# Supplementary note: a helical minibinder against a DUF4062 domain-containing protein

## The starting design and how it sits

The target is a DUF4062 domain-containing protein from Chloroflexota, possibly one domain of a longer chain. The binder is a 69-residue minibinder. Every structure, contact and ranking here is computed; no laboratory affinity measurement supports them, so they should be read as predictions.

Target sequence: MARKICLFVSSSRELEEEREIVGQVVAGLPVSRGWEIRHTVHGGESLESITKAVERADLYLIILGQDASAPIGLEWELARRLGKPTLAYRKDVGYSPSAQYFLRVSKFEWKVFKDAQDLRKSLVKDIAKELLDLKNRYGLFPEDVEKLFQLLEEPEETEGPSLKGYGAGESGIILGR

Starting binder sequence: MSEEEEESREERARKLALLEWFAERLRAIMAFYKRRLREEGDESLEENIRRLQKLLDHVQERIRELRRR

The two are predicted to dock like this:
């Protein structure tokens, strides 16, 4: 019986739609293993409970919105200290002073997204790449490996067609899921 | 016509980079299963290794085709 992949998600309080998108993305990935998802609990969780949850995680995901309230900073620092594989996203919004400071001191490469559907597209490709880990931390079966590669081969418009500058305009297909 | 050639060259380069990245992952995952086979003796892992080798062979052939002069 295959063990579930444990995902810990730190996110700003207001990012409800984005939290739902995470669940939808992992549920739709073509892997045979199940997922266990734990989110930031806003309002009164013990240090011990948070530490155990982050220690249990196979993958750490952080989605920063307008603000970076406790306990996100603690969760982040635990994930860094424990060396957790990490995907980091920040919404293209006006940040509070605390969020601006957090981003600056994190010294991490954050991927920008503008809305929940933009995040969905990035998550599909980024999680698929992370699952194809050099140490096979996720214990993928050959079928999983093949399906994930097929997913990554699907065309994706991560850059706008205007970057080419000669009329190869966006054909309207934004791939990934 | 030259525009189509430039776009084709760019797409070939992107495809080649992805294939090489994937081949590296395939080799690592195969090494994981080979290690487990040695340590645990679970013969079902031989089939996993065979399937991954077939996929790696296919990927390597695609790489060679894209690198043709």
């Amino acid at each position: 019986m295959a063990r579930k992949i444990c995902l810990f998600v730190s996110s700003s309080r207001e990012l409800e739609e984005e939290r739902e998108i995470v669940g939808q993305v992992v549920a739709g990935l073509p892997v045979s293993r199940g997922w266990e998802i734990r989110h930031t609990v806003h309002g009164g969780e013990s240090l011990e409970s948070i530490t155990k949850a982050v220690e249990r995680a196979d993958l750490y995901l952080i989605i920063l919105g307008q603000d970076a309230s406790a306990p996100i900073g603690l969760e982040w620092e635990l994930a860094r200290r424990l060396g957790k594989p990490t995907l980091a996203y920040r919404k293209d919004v006006g940040y509070s002073p605390s969020a601006q400071y957090f981003l600056r001191v994190s010294k991490f490469e954050w991927k920008v997204f503008k809305d929940a559907q933009d995040l969905r597209k990035s998550l599909v490709k980024d999680i698929a790449k992370e699952l194809l880990d050099l140490k096979n931390r996720y214990g993928l079966f050959p079928e999983d490996v093949e399906k994930l590669f097929q997913l990554l081969e699907e065309p994706e418009e991560t850059e706008g067609p205007s970057l080419k500058g000669y009329g190869a305009g966006e054909s309207g297909i934004i791939l990934g899921r | 016509m030259s525009e189509e050639e430039e776009e084709s060259r760019e797409e070939r380069a992107r495809k080649l980079a992805l294939l090489e990245w994937f081949a590296e992952r395939l080799r690592a995952i195969m090494a994981f299963y080979k290690r487990r086979l040695r340590e645990e003796g679970d013969e079902s892992l031989e089939e996993n290794i065979r399937r991954l080798q077939k996929l790696l062979d296919h990927v390597q052939e695609r790489i060679r085709e894209l690198r043709r002069r």

The binder uses two helices to cover one stretch of the target, from Lys129 through the loop at Leu132 to Gly139 and on along the helix that holds Val145, Phe149 and Glu153. This surface mixes greasy side chains (Leu132, Leu134, Val145, Phe149, Leu152) with acidic ones (Glu143, Glu146, Glu153).

In the starting model, helix 1 of the binder supplies Leu18, Leu19, Trp21 and Phe22 to the greasy part. Further along, Arg25 hydrogen-bonds through its side chain to the backbone of target Leu132, Ala28 rests on Leu134, Ile29 and Phe32 meet Asn136, and the side chain of Tyr33 hydrogen-bonds to the backbone of Leu140. Helix 2 adds Asn48, Arg51, Leu52 and Leu55 along Pro142 to Glu146, and Arg62, which forms a salt bridge with Glu153.

Each step below is compared with the incumbent, the best design so far. A substitution is carried forward only if it replaces the incumbent.

## The start of helix 1 and residue 25

Step 1 is E10A, near the start of binder helix 1. It is predicted to be neutral, and the incumbent stays. Glu10 has no lasting contact with the target, and neither does Ala10. Removing a negative charge here probably matters little because the residue sits apart from the modelled interface.

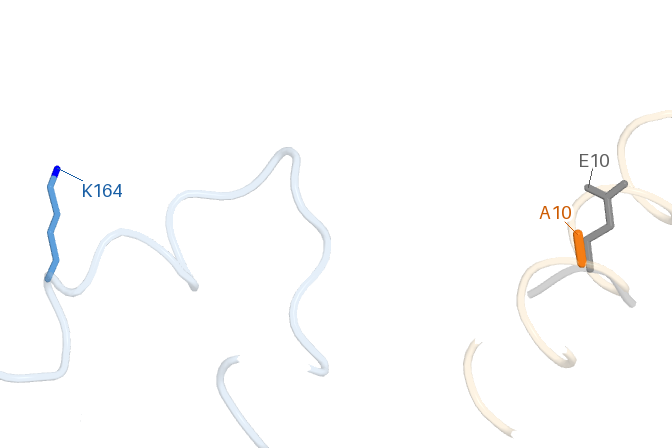
Close-up of E10A, with the old side chain in gray, the new one in orange and the target's Lys164 in blue. Throughout, dashed lines are the polar contacts of just the one model drawn; the text counts only contacts that most of the models share.

Step 2 tests R25I, in the middle of helix 1. Predicted affinity is essentially unchanged, so Arg25 is kept. The arginine's hydrogen bond to the backbone of target Leu132 disappears, as do contacts with Leu134 from residues 24, 25 and 28. Ile25 still touches Leu132, and binder Trp21 gains a hydrogen bond to Asp133. That new bond may offset part of the loss, though the contacts do not settle the matter.

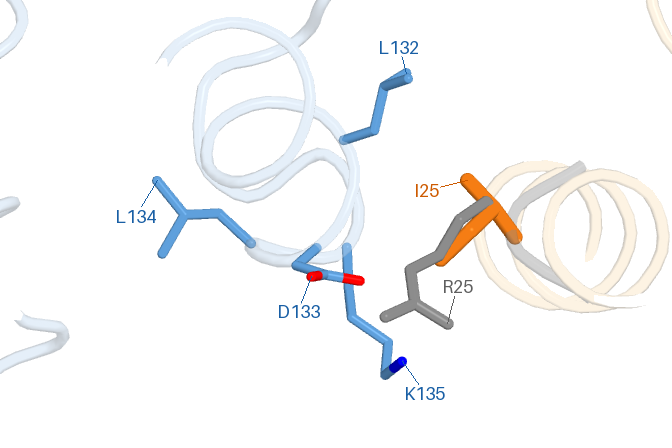
Close-up of R25I beside target residues Leu132, Asp133, Leu134 and Lys135.

## Residues 32, 48 and 62

Step 3 combines F32Y/N48H, one substitution on each helix. Predicted affinity rises, and the pair becomes the new incumbent. Tyr32 keeps the contact that Phe32 made with target Asn136. On helix 2, His48 still meets Pro142, as Asn48 did, and now reaches Phe141 as well. The extra aromatic contact is a plausible contributor, but the two substitutions arrive together and neither can be credited alone.

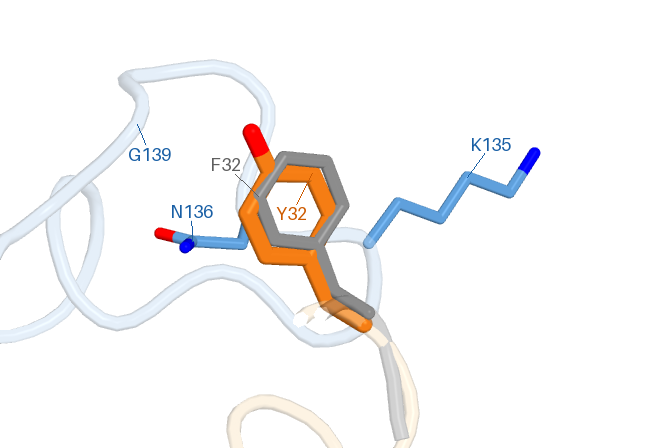
Close-up of F32Y beside target residues Lys135, Asn136 and Gly139.

Step 4 pairs Y32I/R62I, again touching both helices. Computed binding goes down by a large margin, and the incumbent stands. Before the change, Tyr32 lies against target Asn136 and Arg62 holds a salt bridge with Glu153. Afterwards the model gives no reliable placement for either isoleucine. Isoleucine carries no charge, so the link to Glu153 cannot be remade; the aromatic ring at 32 is lost at the same time, and the two effects cannot be separated.

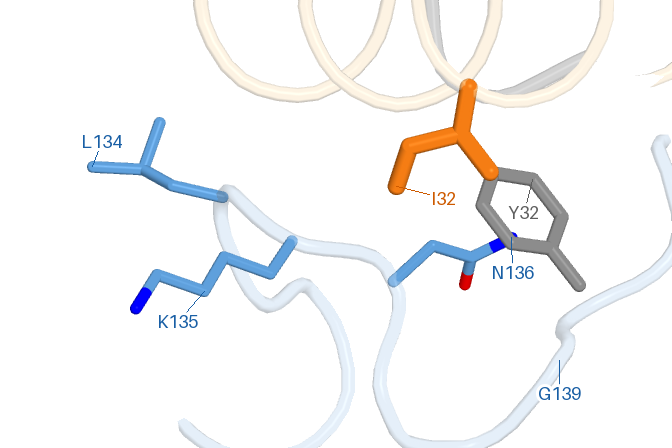
Close-up of Y32I, laid onto the earlier design's pose, beside target residues Leu134, Lys135, Asn136 and Gly139.

## Residues 25 and 28, along the Leu132 to Leu134 loop

Step 5 returns to residue 25 with R25M. This one is predicted to be deleterious, and Arg25 remains. As with isoleucine, the side-chain hydrogen bond to the backbone of Leu132 is gone, and residues 24 and 28 lose their contacts with Leu134. Met25 touches Leu132 and Asp133, and Trp21 also meets Asp133. The lost polar bond may contribute, but isoleucine lost it too without a predicted penalty, so the contacts do not explain why methionine fares worse.

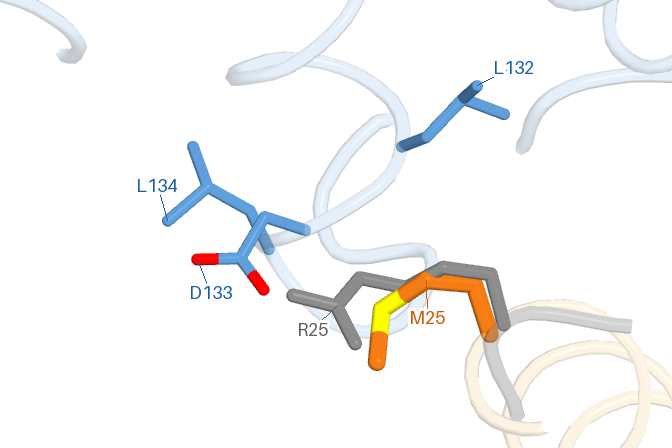
Close-up of R25M beside target residues Leu132, Asp133 and Leu134.

Step 6 is A28G, one helical turn beyond residue 24. Predicted affinity increases, and Gly28 joins Tyr32 and His48 in the new incumbent. Ala28 rests on target Leu134; glycine, with no side chain beyond hydrogen, leaves only a trace of that contact. On helix 2, Val59 now reaches Phe149. A likely reading is that the space beside Leu134 is tight and the smaller residue suits it better.

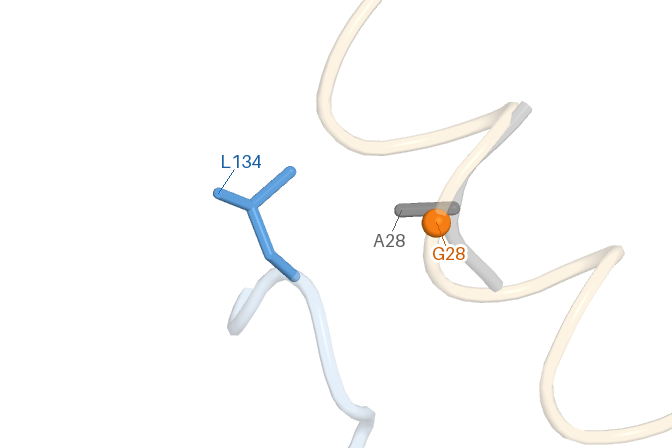
Close-up of A28G beside target residue Leu134.

## Residues 55 and 22, facing the Val145 to Glu153 helix

Step 7 makes L55I on helix 2. The substitution is predicted to be neutral, and Leu55 is retained. Both side chains touch target Glu146, while neighbouring Arg51 loses its packing against Glu143. Leucine and isoleucine are equally greasy and the same size, which probably explains why so little changes.

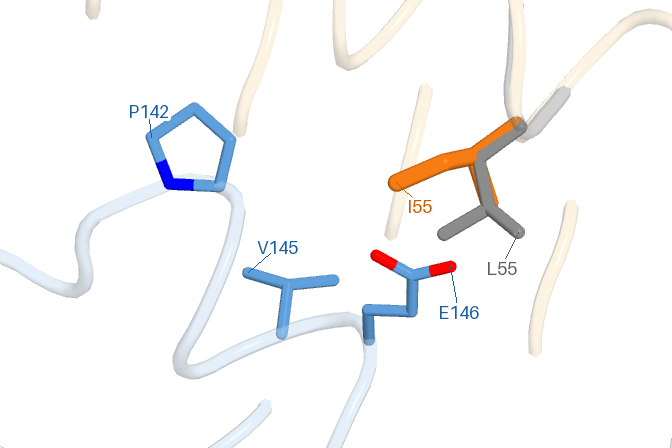
Close-up of L55I beside target residues Pro142, Val145 and Glu146.

Step 8 joins F22S/L55K. Predicted affinity falls sharply, so neither is kept. Phe22 touches target Leu132, Val145 and Phe149; Ser22 keeps only Phe149. Lys55 gains a hydrogen bond to Gln150 and a salt bridge with Glu153, yet the whole binder shifts, with Leu18 and Leu19 giving up contacts while Arg25, Leu26 and Ile29 move onto Phe149. Two greasy side chains become polar at once, which may weaken the greasy part of the interface, but the cost cannot be assigned to either one.

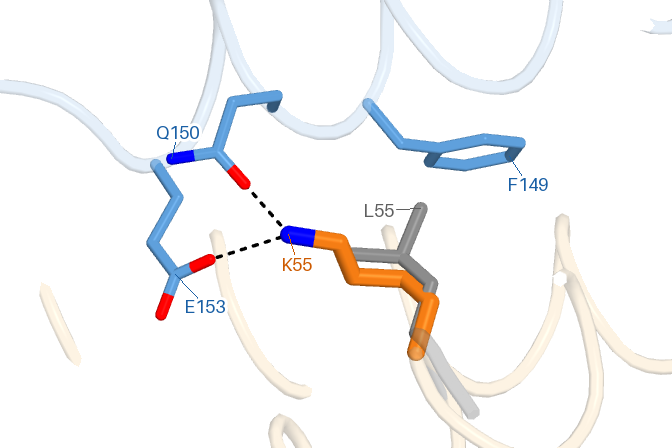
Close-up of L55K, with the old binder laid onto the new pose, beside target residues Phe149, Gln150 and Glu153.

## Residues 33 and 51, beside Leu140 and the acidic patch

Step 9 is Y33Q, toward the far end of helix 1. Computed binding drops a long way, and Tyr33 stays. The tyrosine side chain hydrogen-bonds to the backbone of target Leu140; Gln33 merely grazes that residue. Arg25 also loses its bond to the backbone of Leu132, and Glu24 and Ile29 each lose a loop contact. Glutamine is polar but has no aromatic ring, and it does not appear to replace what tyrosine provides here.

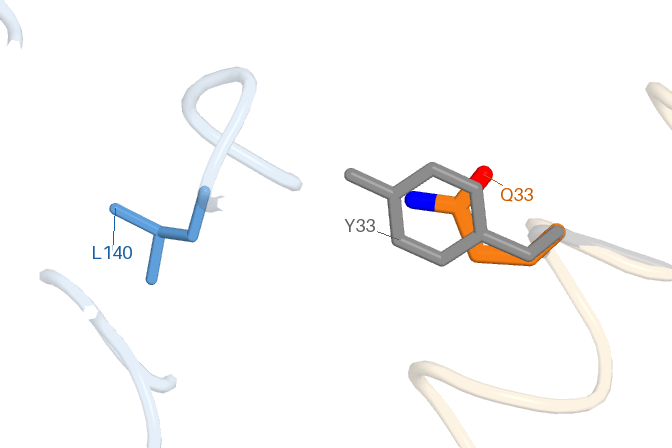
Close-up of Y33Q, with the old binder laid onto the new pose, beside target residue Leu140.

Step 10 is R51K on helix 2. No real change in affinity is predicted, and Arg51 is retained. In the incumbent, Arg51 forms salt bridges with target Glu143 and Glu146 and also lies against Pro142. Lys51 keeps only the Pro142 contact in the model. Lysine still carries a positive charge, so a general attraction to the acidic patch may persist without a defined salt bridge.

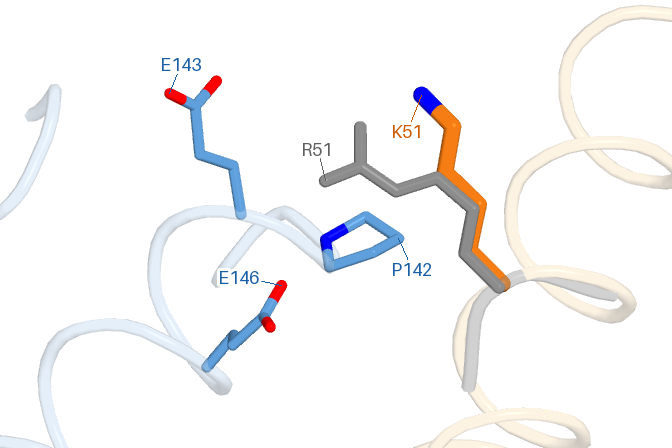
Close-up of R51K beside target residues Pro142, Glu143 and Glu146.

## Residues 22 and 28, from Phe149 to Leu134

Step 11 tries F22Y. It too is predicted to be neutral, leaving Phe22 in place. Tyr22 still meets target Val145 and Phe149 but lets go of Leu132. Around it, Leu18 trades Leu152 for Phe149, while Leu52 loses Val145 and Val59 loses Phe149. The several greasy residues nearby may share the work, so that no single contact is decisive.

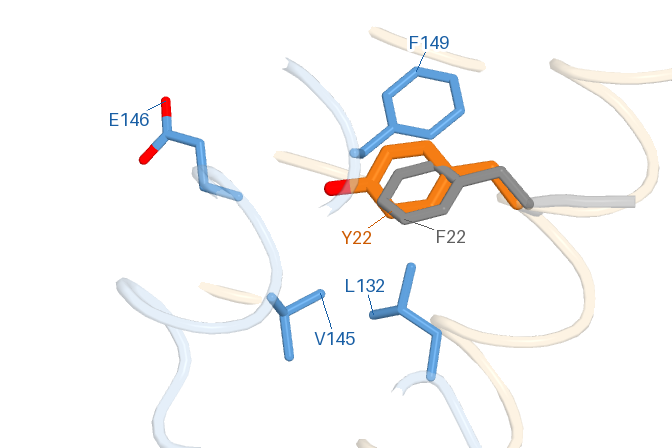
Close-up of F22Y beside target residues Leu132, Val145, Glu146 and Phe149.

Step 12 brings in F22I/G28F together. The predicted result is a large loss of affinity, and the incumbent holds. Ile22 touches Phe149, Leu152 and Glu153 rather than Leu132 and Val145, and Phe28 presses on Leu134. The binder shifts, with Leu18 and Leu19 giving up contacts as Arg25, Leu26 and Ile29 gather on Phe149. A bulky ring in place of glycine may force this movement, but residue 22 changes too, so the cause stays open.

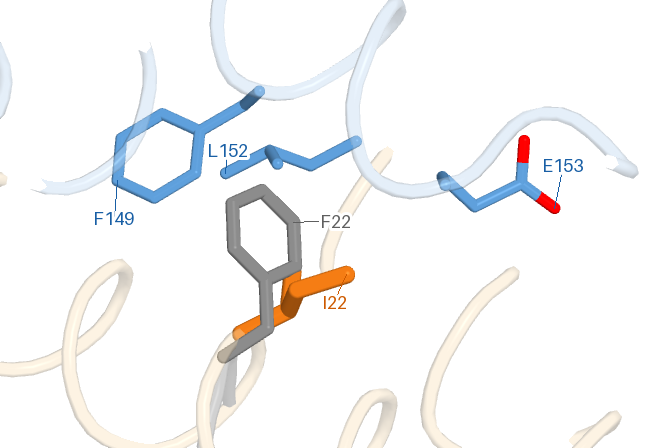
Close-up of F22I, with the old binder laid onto the new pose, beside target residues Phe149, Leu152 and Glu153.

Step 13 is G28S, changing residue 28 alone. Predicted affinity decreases, and glycine is kept. Ser28 makes a fuller contact with target Leu134 than Gly28 does, while Val59 loses Phe149 and Leu18 gains it. More contact does not mean a better prediction here. Serine is larger and polar, and either property may be unwelcome against a greasy leucine in a narrow space.

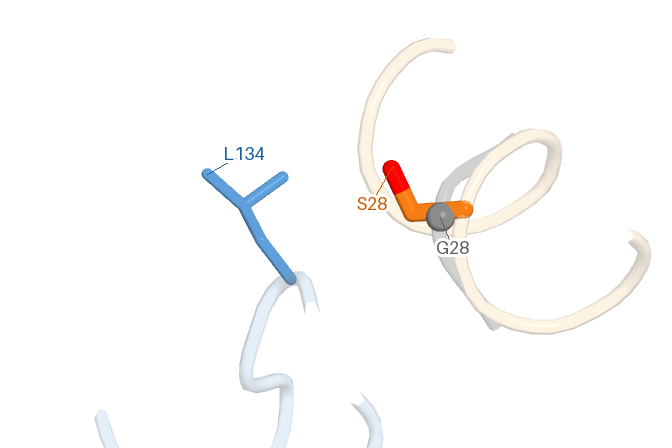
Close-up of G28S beside target residue Leu134.

Step 14 is F22G, which removes the whole side chain at residue 22. Predicted affinity stays about level, and Phe22 is retained. The contacts with Leu132 and Val145 vanish, and only a faint one with Phe149 remains. Leu19 leaves Phe149 as Leu26 arrives there. That exchange may compensate in part, but the contacts do not fully explain why so large a deletion costs so little.

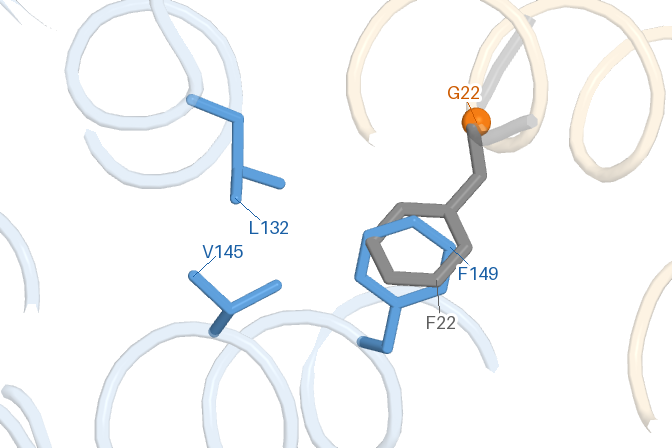
Close-up of F22G beside target residues Leu132, Val145 and Phe149.

## Residues 28 and 29, over the loop

Step 15 is G28V. Computed binding goes down strongly, and glycine stays. Val28 sits against target Lys135 instead of near Leu134. Arg25 gives up both its bond to the backbone of Leu132 and its contact with Leu134, taking a salt bridge with Asp133 instead, and Glu24 also loses Leu134. The branched side chain is probably too large for this spot and disturbs its neighbours.

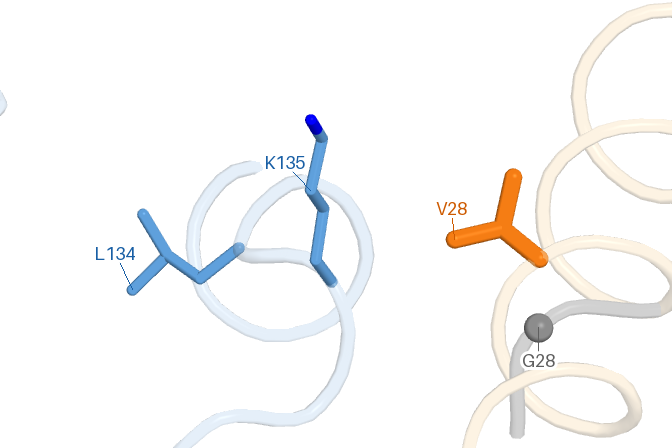
Close-up of G28V beside target residues Leu134 and Lys135.

Step 16 couples G28I/I29S. The pair is predicted to be strongly deleterious, and both original residues remain. Ile28, like valine, ends up against Lys135, and Arg25 again swaps its Leu132 backbone bond for a salt bridge with Asp133. Ser29 gains a hydrogen bond to Asn136 but loses the greasy contact Ile29 made with Val145. The binder shifts as well. Bulk at 28 fits the outcome, though the share due to Ser29 is unknown.

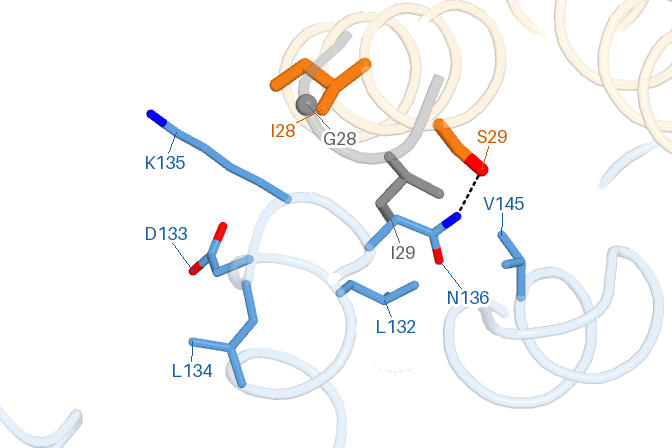
Close-up of G28I/I29S beside target residues Leu132, Asp133, Leu134, Lys135, Asn136 and Val145.

## Helix 2 and the greasy patch

Step 17 is V59I on helix 2. The prediction barely moves, and Val59 stays. Both side chains touch target Phe149. Isoleucine is only slightly larger than valine and just as greasy, so it probably does the same job.

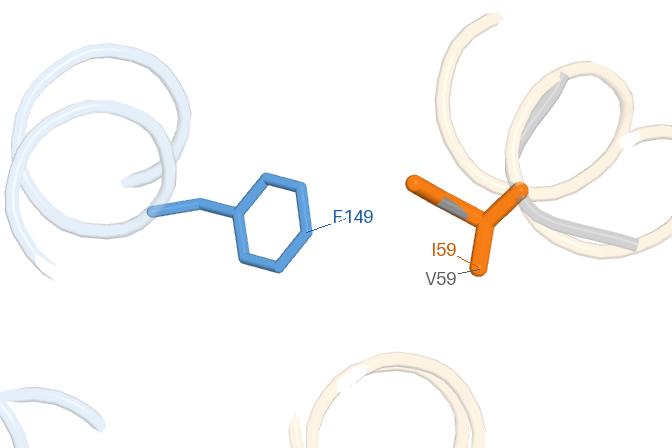
Close-up of V59I, with the old binder laid onto the new pose, beside target residue Phe149.

Step 18 sets L26R/L52Y, one substitution per helix. Predicted affinity falls heavily, and both leucines are kept. Leu26 only brushes target Val145, while Leu52 touches Pro142 and Val145. The model offers no dependable position for Arg26 or Tyr52, so their contacts cannot be read. Placing a charge and a bulkier ring near this greasy region may be disruptive, but the two are not tested apart.

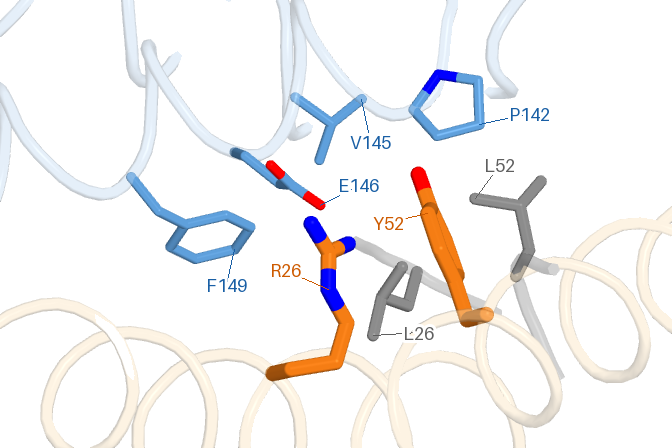
Close-up of L26R/L52Y beside target residues Pro142, Val145, Glu146 and Phe149.

## The assembled interface

The best design overall is the incumbent from step 6, which carries F32Y/N48H/A28G. Its predicted affinity is far above that of the starting design, and its interface is modelled with confidence.

Final binder sequence: MSEEEEESREERARKLALLEWFAERLRGIMAYYKRRLREEGDESLEEHIRRLQKLLDHVQERIRELRRR

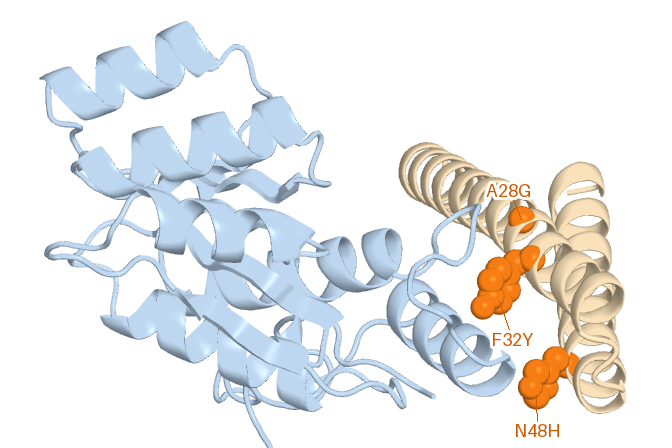
The whole final complex, with the target in pale blue, the binder in pale orange and the side chains that differ from the start as orange spheres.

## What this target wants from a binder

Beside Leu134, the predictions favor the smallest residue. At position 28 glycine outranks alanine, serine is worse than glycine, and valine is far worse; isoleucine and phenylalanine also fail, though each came with a second substitution. Bulk there is the clearest thing to avoid.

Near Leu140, the predictions favor tyrosine at 33, whose side chain bonds to the target backbone; glutamine is a poor substitute. Beside Leu132, arginine at 25 is a sound choice: methionine is predicted to be worse, while isoleucine was neutral in the earlier background. An aromatic residue at 32 and histidine at 48 belong to a favorable pair, but their separate contributions are unknown.

Against Val145, Phe149 and Leu152, the binder presents a greasy surface. Isoleucine serves as well as the original residue at 55 and 59, and position 22 tolerates tyrosine or even glycine when changed alone. Polar or charged replacements at 22 and 55, or at 26 along with tyrosine at 52, appear only in pairs predicted to fail, so caution is sensible but no single culprit is proven.

Facing Glu143 and Glu146, a positive charge at 51 fits, and lysine is predicted to match arginine. Arginine at 62 pairs with Glu153, and losing it coincided with a large predicted drop, though position 32 changed too. Position 10, away from the interface, looks free to vary. Leu18, Leu19, Trp21 and Glu24 also touch the target, but they were never varied, so their importance remains untested.